# Minibinder substitutions against a PemK/MazF family toxin

The target's chain ends in a phenylalanine, a bulky aromatic residue just beyond its last helix. The protein is a type II toxin-antitoxin system PemK/MazF family toxin from Chloroflexota, and the binder was a helical minibinder of 73 residues. All structures and outcomes here were predicted by computation, and none was measured.

Target sequence: MVSLVARHSGAERLTMVGDIVILPFPYADSADAKPRPTVLLADVGNGRYADWIVCPVTTSKIPHLRAIPISPADLLAGSLDPDSKVRPDRLATLAESRFGNTVARLTDAKLAEILAAVRSQF

Starting design: MSEEEKRRKRFRKEVRKIVRKYGKKDKKKAKKEIRELLSKYIEEAEKKGEEKYLRLLKLLRNNPNAVLDLFAN

Predicted starting complex, target first:
């Protein structure tokens, strides 16, 4: 069975594109970040720093045109709140040192859908 | 289609062209051309006061390896 591995841990990586990790994701106008599930999109650490481009998962009931629902069928591992939606329009760069637990991993198909939505932001 | 939306569509087309042409064969050249492209679009976004788009473009400029990964299909 293939395990997730930590970057530069030696034997295994624990962090991969498509993982969903609890981390303090900043709101645009907030001084305080709230812990929330967050999708890892790209490793930008240049091999020296463990930084990632990420986007948040929300359970907000407020409709948003760009939110992408995540169902249990979209997960290879783990689980999320049944009302979970990805916001691919809310990109940020965050240090891996801020990561909490990995709570889920997306299927390749759902990850591809999310990445396409991320690209459309540009 | 708005003027901003037209520029964004053109940006995506131009980035994909660079990644298709150089992204697997000459990553240093691809990154250089992407940085030049981003500088052009950042300048225009600043001039037009497009704050959200500007923030997104600067995120890419600061992370050139991410551009290759995100747009590699």
């Amino acid at each position: 069975m293939v395990s997730l591995v930590a970057r530069h841990s030696g034997a295994e990586r624990l962090t991969m594109v498509g993982d969903i990790v609890i981390l303090p994701f900043p709101y645009a106008d907030s001084a305080d970040a709230k812990p929330r599930p967050t999708v890892l999109l790209a490793d930008v650490g240049n091999g020296r720093y463990a930084d990632w481009i990420v986007c948040p998962v929300t359970t907000s009931k407020i409709p948003h045109l760009r939110a992408i629902p995540i169902s249990p069928a979209d997960l290879l591992a783990g689980s999320l709140d049944p009302d979970s939606k990805v916001r691919p329009d809310r990109l940020a760069t965050l240090a891996e040192s801020r990561f909490g637990n990995t709570v889920a991993r997306l299927t390749d198909a759902k990850l591809a859908e999310i990445l396409a939505a991320v690209r459309s932001q540009f | 289609m708005s003027e901003e939306e037209k520029r964004r569509k053109r940006f995506r087309k131009e980035v994909r062209k660079i990644v298709r042409k150089y992204g697997k064969k000459d990553k240093k050249k691809a990154k250089k051309e992407i940085r030049e492209l981003l500088s052009k679009y950042i300048e225009e976004a600043e001039k037009k006061g497009e704050e959200k788009y500007l923030r997104l473009l600067k995120l890419l400029r600061n992370n050139p390896n991410a551009v290759l990964d995100l747009f590699a299909n």

At the start, binder residues Arg8, Phe11 and Arg12 in helix 1, Tyr53, Leu56 and Leu60 in helix 3, and Phe71 in helix 4 surrounded that terminal residue, Phe122. The binder's Leu59 lay on a neighbouring hydrophobic patch formed by target residues Ile53, Leu91 and Ala92. Each trial made substitutions in the running best and was compared with it.

## The chain end and the hydrophobic patch

Trial 1 combined R8M, L59G and N63R, and ranked far lower. The binder's Arg8 had hydrogen-bonded to the backbone of target Ser120 and Gln121, while its Leu59 and Asn63 had flanked target Ile53. Methionine cannot donate those bonds, and glycine leaves nothing to cover the patch. Either loss could have mattered, but the variant could not be placed reliably.

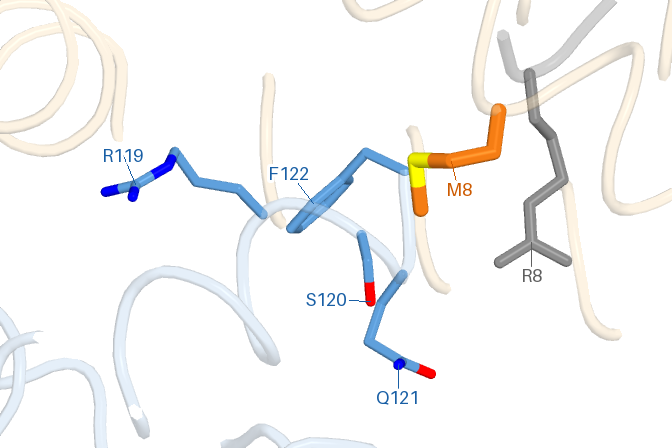
R8M, laid onto the earlier pose near target Ser120, Gln121 and Phe122, with the old side chain gray, the new one orange and target residues blue. Only one of the repeated predictions is pictured each time, with dashes for its possible hydrogen bonds; the text counts only contacts that most of the models share.

With F11V and L56A, trial 2 was expected to be a weaker binder. Both shrank side chains beside the target's Phe122. The binder's Val11 only grazed the ring, and Ala56 kept that contact but no longer reached target Gln121. Binder Phe71 also slipped off Phe122, suggesting a looser enclosure.

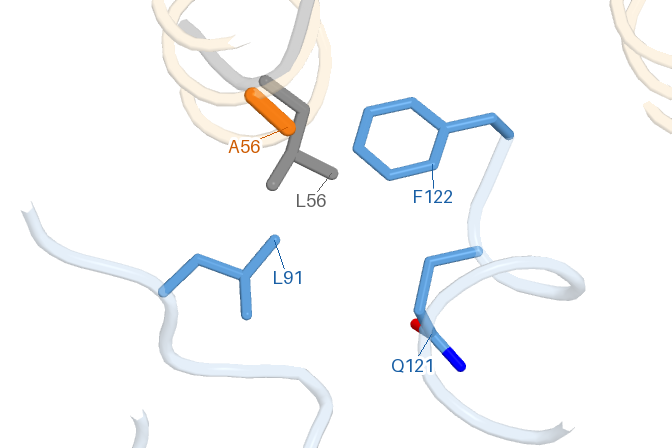
L56A beside target Leu91, Gln121 and Phe122.

Trial 3 introduced N65T and A66V in helix 4, and predicted affinity was lower. Binder position 65 made no lasting contact before or after, whereas Val66 settled against target Ala42, Val44 and Ile53, which alanine had only brushed. The binder's Arg8 lost its bond to target Ser120, and Leu56 left target Gln121. Added packing here may have come at a cost near the chain end.

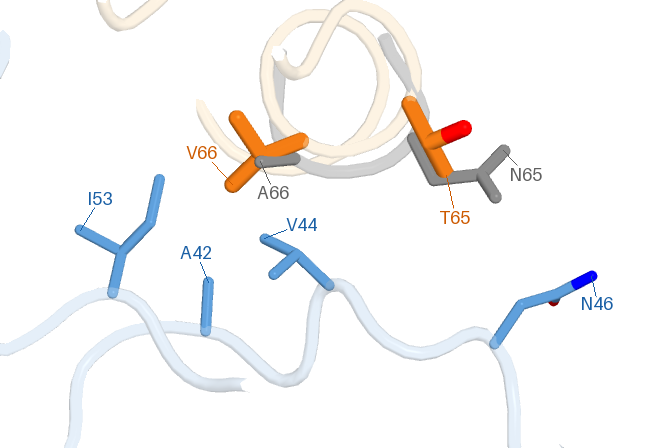
A66V and N65T near target Ala42, Val44, Asn46 and Ile53.

## Helix 3 and its neighbours

Trial 4 paired K52R with L56A and ranked higher. The binder's Lys52 had just reached target Asp89, while Arg52 sat near target Arg87 and Arg90, like charges that do not readily explain a gain. Binder Ala56 again gave up target Gln121 but held Phe122, and Leu57 now joined it on the ring. Since L56A also appeared in trial 2, its partner substitution evidently mattered. K52R and L56A were carried forward in the new running best.

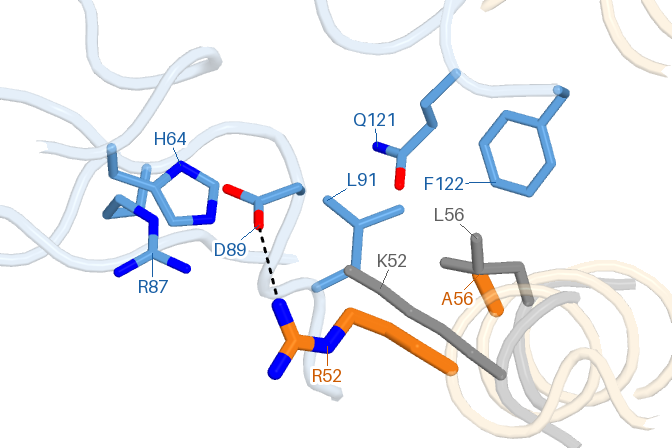
K52R and L56A with target Arg87, Asp89, Gln121 and Phe122.

R8G, A56E and A66V made up trial 5, whose predicted affinity was far lower. No dependable binding arrangement emerged. Glycine removed the binder side chain that had bonded to target Gln121 and rested on Phe122. Glutamate put a charge where alanine had touched the ring, probably a poor match for that nonpolar surface.

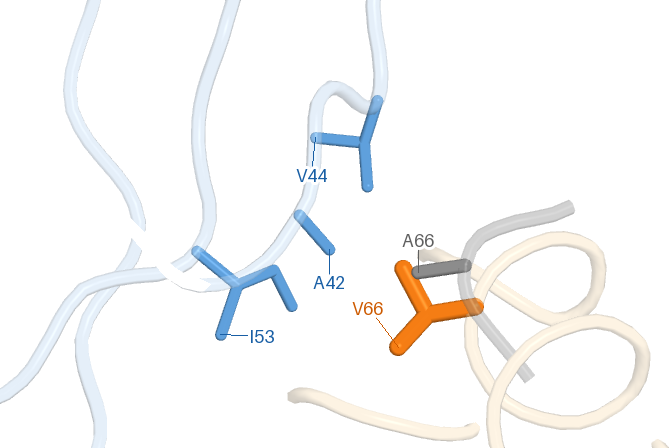
A66V beside target Ala42, Val44 and Ile53.

## Around the target's Arg119 and Phe122

Trial 6, R8E with F71Q, was expected to be a much weaker binder, and its position on the target was uncertain. The binder's Arg8 had been close to the target's Arg66, so reversing its charge might seem attractive. Glutamate, however, cannot donate a hydrogen bond to a backbone carbonyl. Glutamine also removed the binder ring that had lain against target Arg119.

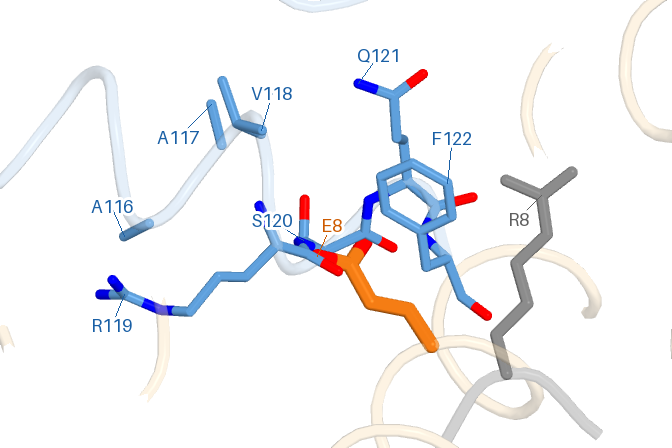
R8E, laid onto the earlier pose beside target residues Ala116 through Phe122.

In trial 7, F11W, L57N and F71L ranked far lower. The binder's larger Trp11 lost steady contact with target Phe122, and polar Asn57 scarcely touched it. Binder Leu71 reached Phe122 but left target Arg119. Helix 1 gained backbone hydrogen bonds to target Arg119 and Ser120 while losing Gln121, which apparently did not make up for the lost packing.

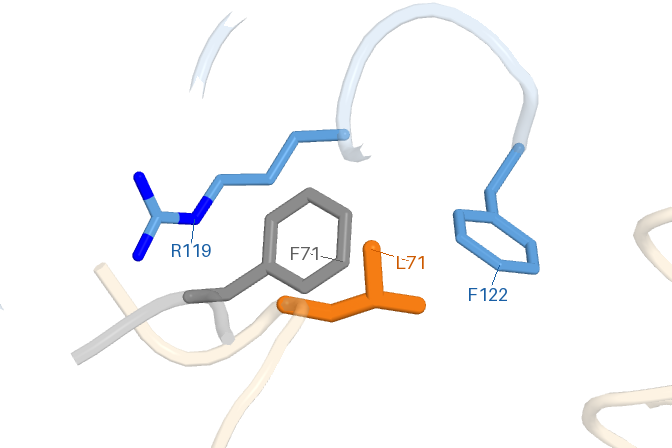
F71L beside target Arg119 and Phe122.

Predicted affinity was far lower for trial 8, which carried A56T and F71Y. The binder's Thr56 still touched target Phe122, and Tyr71 added both contact with that ring and a hydrogen bond to the backbone of target Arg119. However, binder Tyr53 lost its bond to the Phe122 backbone, and Leu57 came off the ring. Those losses may have outweighed the local gains.

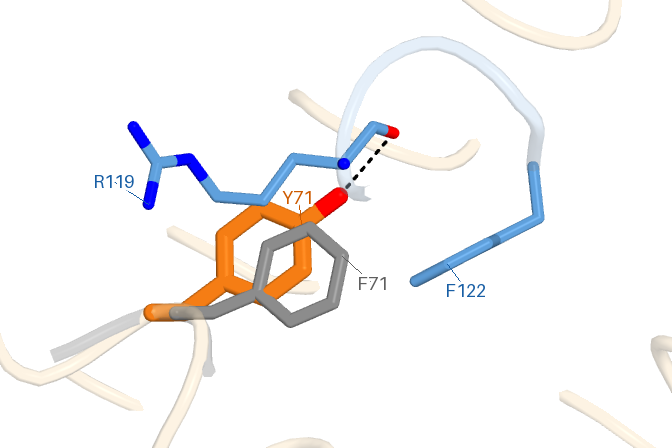
F71Y beside target Arg119 and Phe122.

Trial 9 brought together F11V, A56M and N65D, and ranked far lower. The binder's Val11 stayed on target Phe122, and Met56 reached both Gln121 and Phe122. Binder Asp65 lost asparagine's faint contact with the target loop around Val44. Around Phe122, binder Arg12 and Val15 moved in as Leu57 dropped away. The contacts do not clearly account for so large a fall.

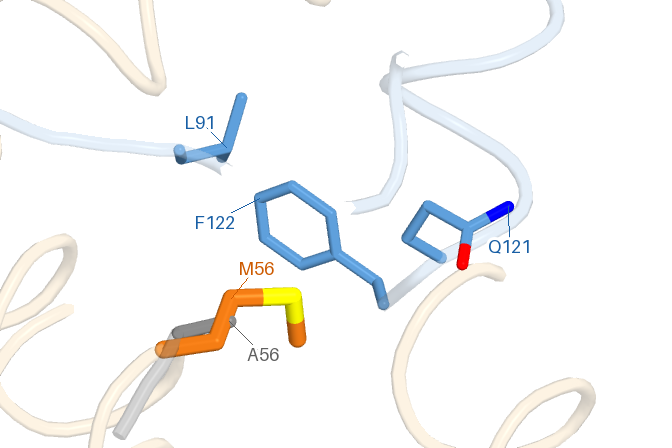
A56M near target Leu91, Gln121 and Phe122.

The substitutions of trial 10, R8E, L60V and N65Q, gave a design expected to bind much more weakly. Its placement was unresolved. Besides again removing the binder arginine that bonded to target Gln121, it shortened a leucine touching Phe122 to valine, which is also less favourable in a helix.

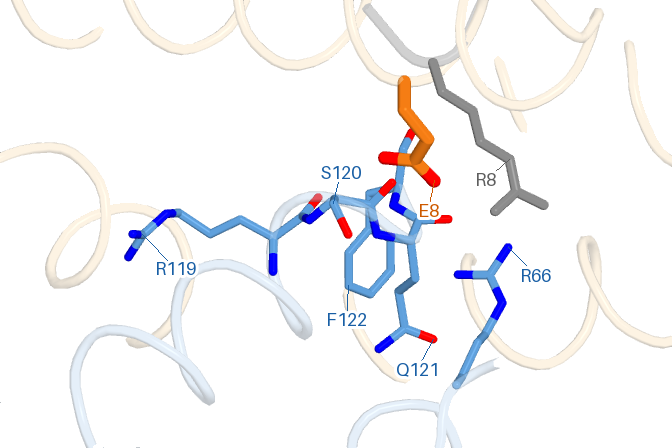
R8E, laid onto the earlier pose near target Arg66, Gln121 and Phe122.

## From the charged loop across the Ile53 patch

Trial 11 tested R52A and N62F, and predicted affinity was lower. The binder's Ala52 made no steady contact, and neither asparagine nor phenylalanine at position 62 engaged the target. Relieving the like-charge approach to target Arg87 and Arg90 was therefore not enough to help. The arginine may have been useful, or an exposed phenylalanine costly.

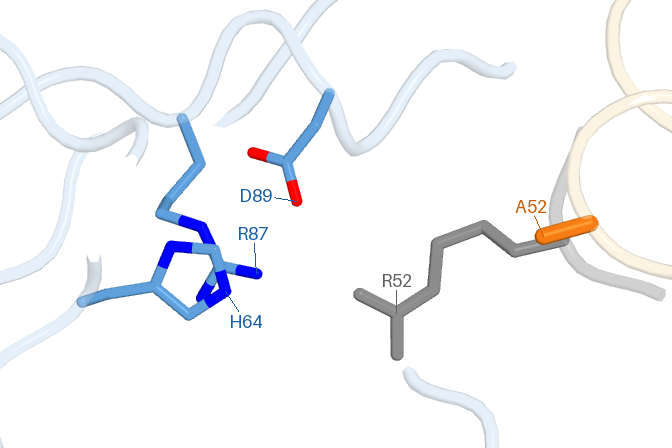
R52A near target His64, Arg87 and Asp89.

R12L, L59V and F71E ranked far lower in trial 12, with no trustworthy model of the complex. Leucine could not keep the hydrogen bond from the binder's Arg12 to the target's Ser120 backbone. Valine offered less surface to the hydrophobic patch, and glutamate replaced the ring beside target Arg119. An opposite charge there did not rescue this combination.

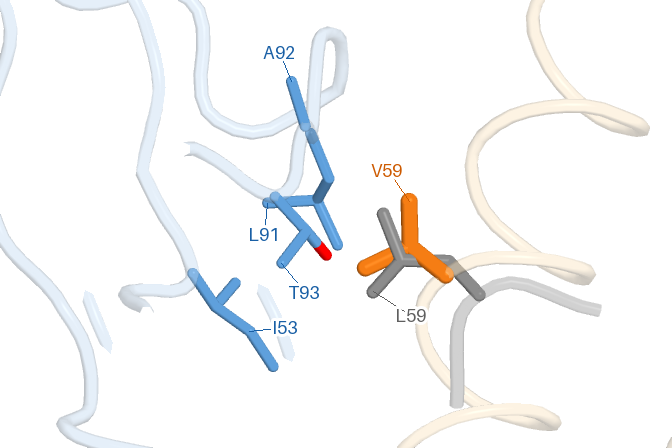
L59V at target Ile53, Leu91, Ala92 and Thr93.

Trial 13, with Y41F, L59F and N65S, was expected to be a weaker binder. Binder position 41 stayed clear of the target, Phe59 covered the same patch as leucine, and Ser65 touched target Val44. The binder's Asn63 gained a hydrogen bond to target Thr93, but Leu57 left Phe122 and Arg52 drew away from the charged loop. The bulkier ring may have shifted helix 3.

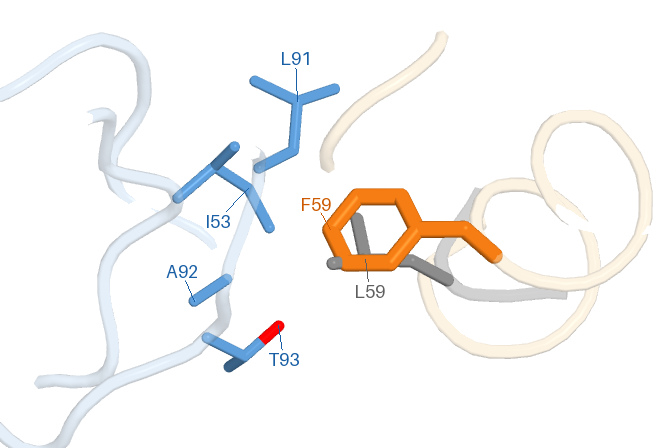
L59F at target Ile53, Leu91, Ala92 and Thr93.

For L60H and F71I, in trial 14, predicted affinity was far lower and the binder could not be positioned with confidence. Histidine brought a polar ring where leucine had met target Phe122, and isoleucine removed the flat face beside target Arg119. Both were plausible liabilities.

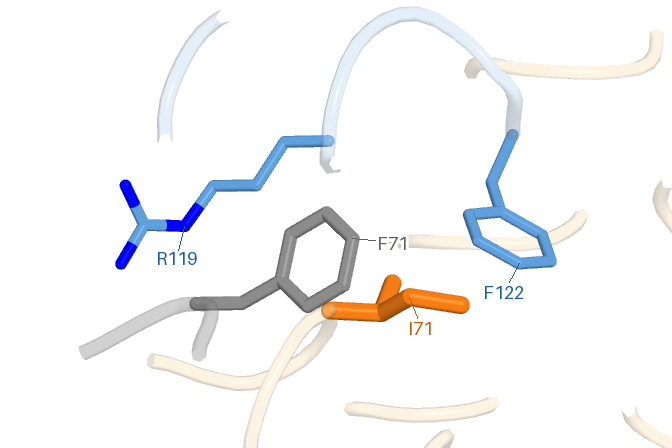
F71I beside target Arg119 and Phe122.

Trial 15 joined R8V, F11W and N63Q, and ranked far lower. Valine could not supply the binder's hydrogen bond to target Gln121, tryptophan added bulk beside Phe122, and glutamine lengthened the side chain on target Val44. The predicted geometry was too uncertain to tell these effects apart.

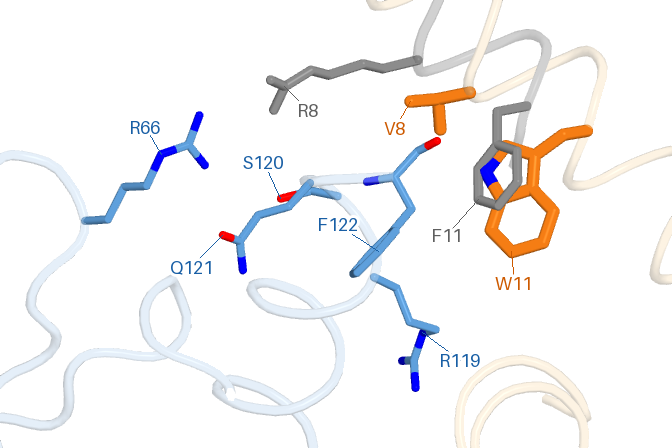
R8V and F11W near target Arg66, Ser120, Gln121 and Phe122.

L59I, L60M and F71W went into trial 16, which was expected to be a stronger binder. The binder's Ile59 kept the patch covered, and flexible Met60 reached target Ile53 as well as Phe122. Binder Trp71 spanned target Arg119 and Phe122, though Arg12 lost its packing against target Ser120. Broader nonpolar coverage probably helped, with no single substitution isolated as the cause. All three were kept in the new running best.

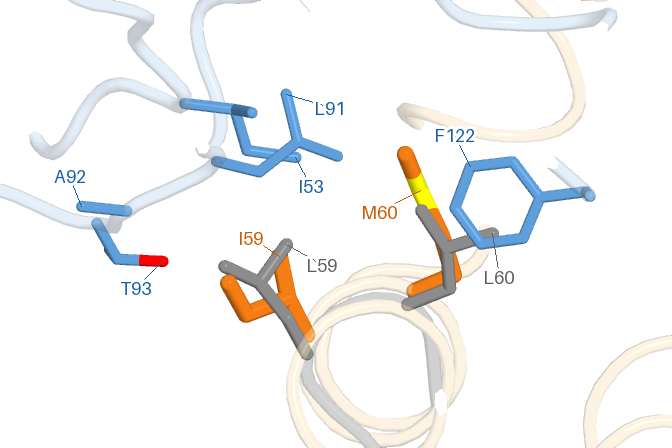
L59I and L60M with target Ile53, Leu91, Ala92, Thr93 and Phe122.

## The rim of the interface and helix 1

Trial 17 made E50D and N62G, and ranked higher. Neither binder position held a steady target contact before or after. The binder's Arg52, however, now lay against target Asp89 and formed a salt bridge with it. Changes near the two ends of helix 3 may have adjusted its seating, though the link is uncertain. This design became the running best.

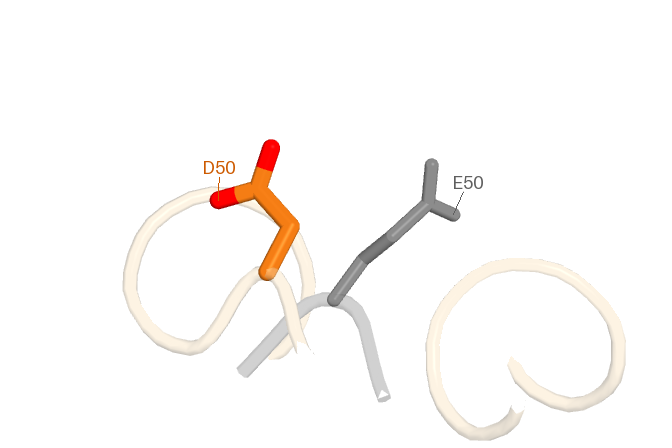
E50D, with no target residue close enough to be drawn.

Trial 18 carried E4M and F11K, and its predicted affinity was far lower. Binder position 4 remained off the target, while Lys11 only skimmed the Phe122 ring that phenylalanine had rested against. The binder's Arg7 lost its hydrogen bonds to the backbone of target Gln121 and Phe122, and Arg8 no longer lay against Gln121. A charge in this nonpolar position probably unsettled helix 1.

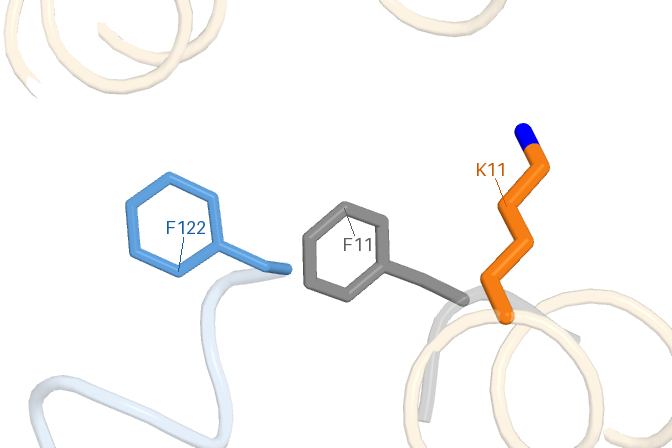
F11K beside target Phe122.

## The interface as a whole

The best design overall came from trial 17 and carried E50D, K52R, L56A, L59I, L60M, N62G and F71W. It ranked far higher than the start, and its interface was predicted with confidence.

Final design: MSEEEKRRKRFRKEVRKIVRKYGKKDKKKAKKEIRELLSKYIEEAEKKGDERYLRALKIMRGNPNAVLDLWAN

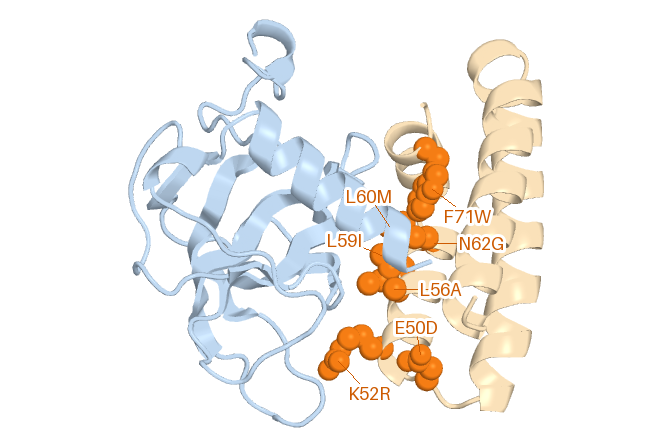
The final complex, with the target pale blue, the binder pale orange and side chains that differ from the start as orange spheres.

Above all, the predictions favored a close, largely nonpolar enclosure for the target's Phe122, supplied by binder Phe11, Tyr53, Ala56, Leu57, Met60 and Trp71. Binder Arg7 and Tyr53 added hydrogen bonds to the backbone at the target's chain end, and Arg8 lay against Gln121 and Phe122. Every trial that replaced Arg8 or Phe11 ranked lower, although each included other substitutions.

Elsewhere, the preferred binder had a medium-sized aliphatic residue at 59 for the target's Ile53 patch and Asn63 against target Val44. It had tryptophan at 71 beside target Arg119, whose contact was reinforced by a backbone hydrogen bond from binder Leu70. Arginine at 52 paired with target Asp89 despite the positive charges nearby.

The predictions argued against polar or charged replacements at binder positions 11, 56, 57, 60 and 71, and against shrinking position 59. They also argued against accepting a new contact at the expense of the existing packing and hydrogen bonds around the target's Phe122.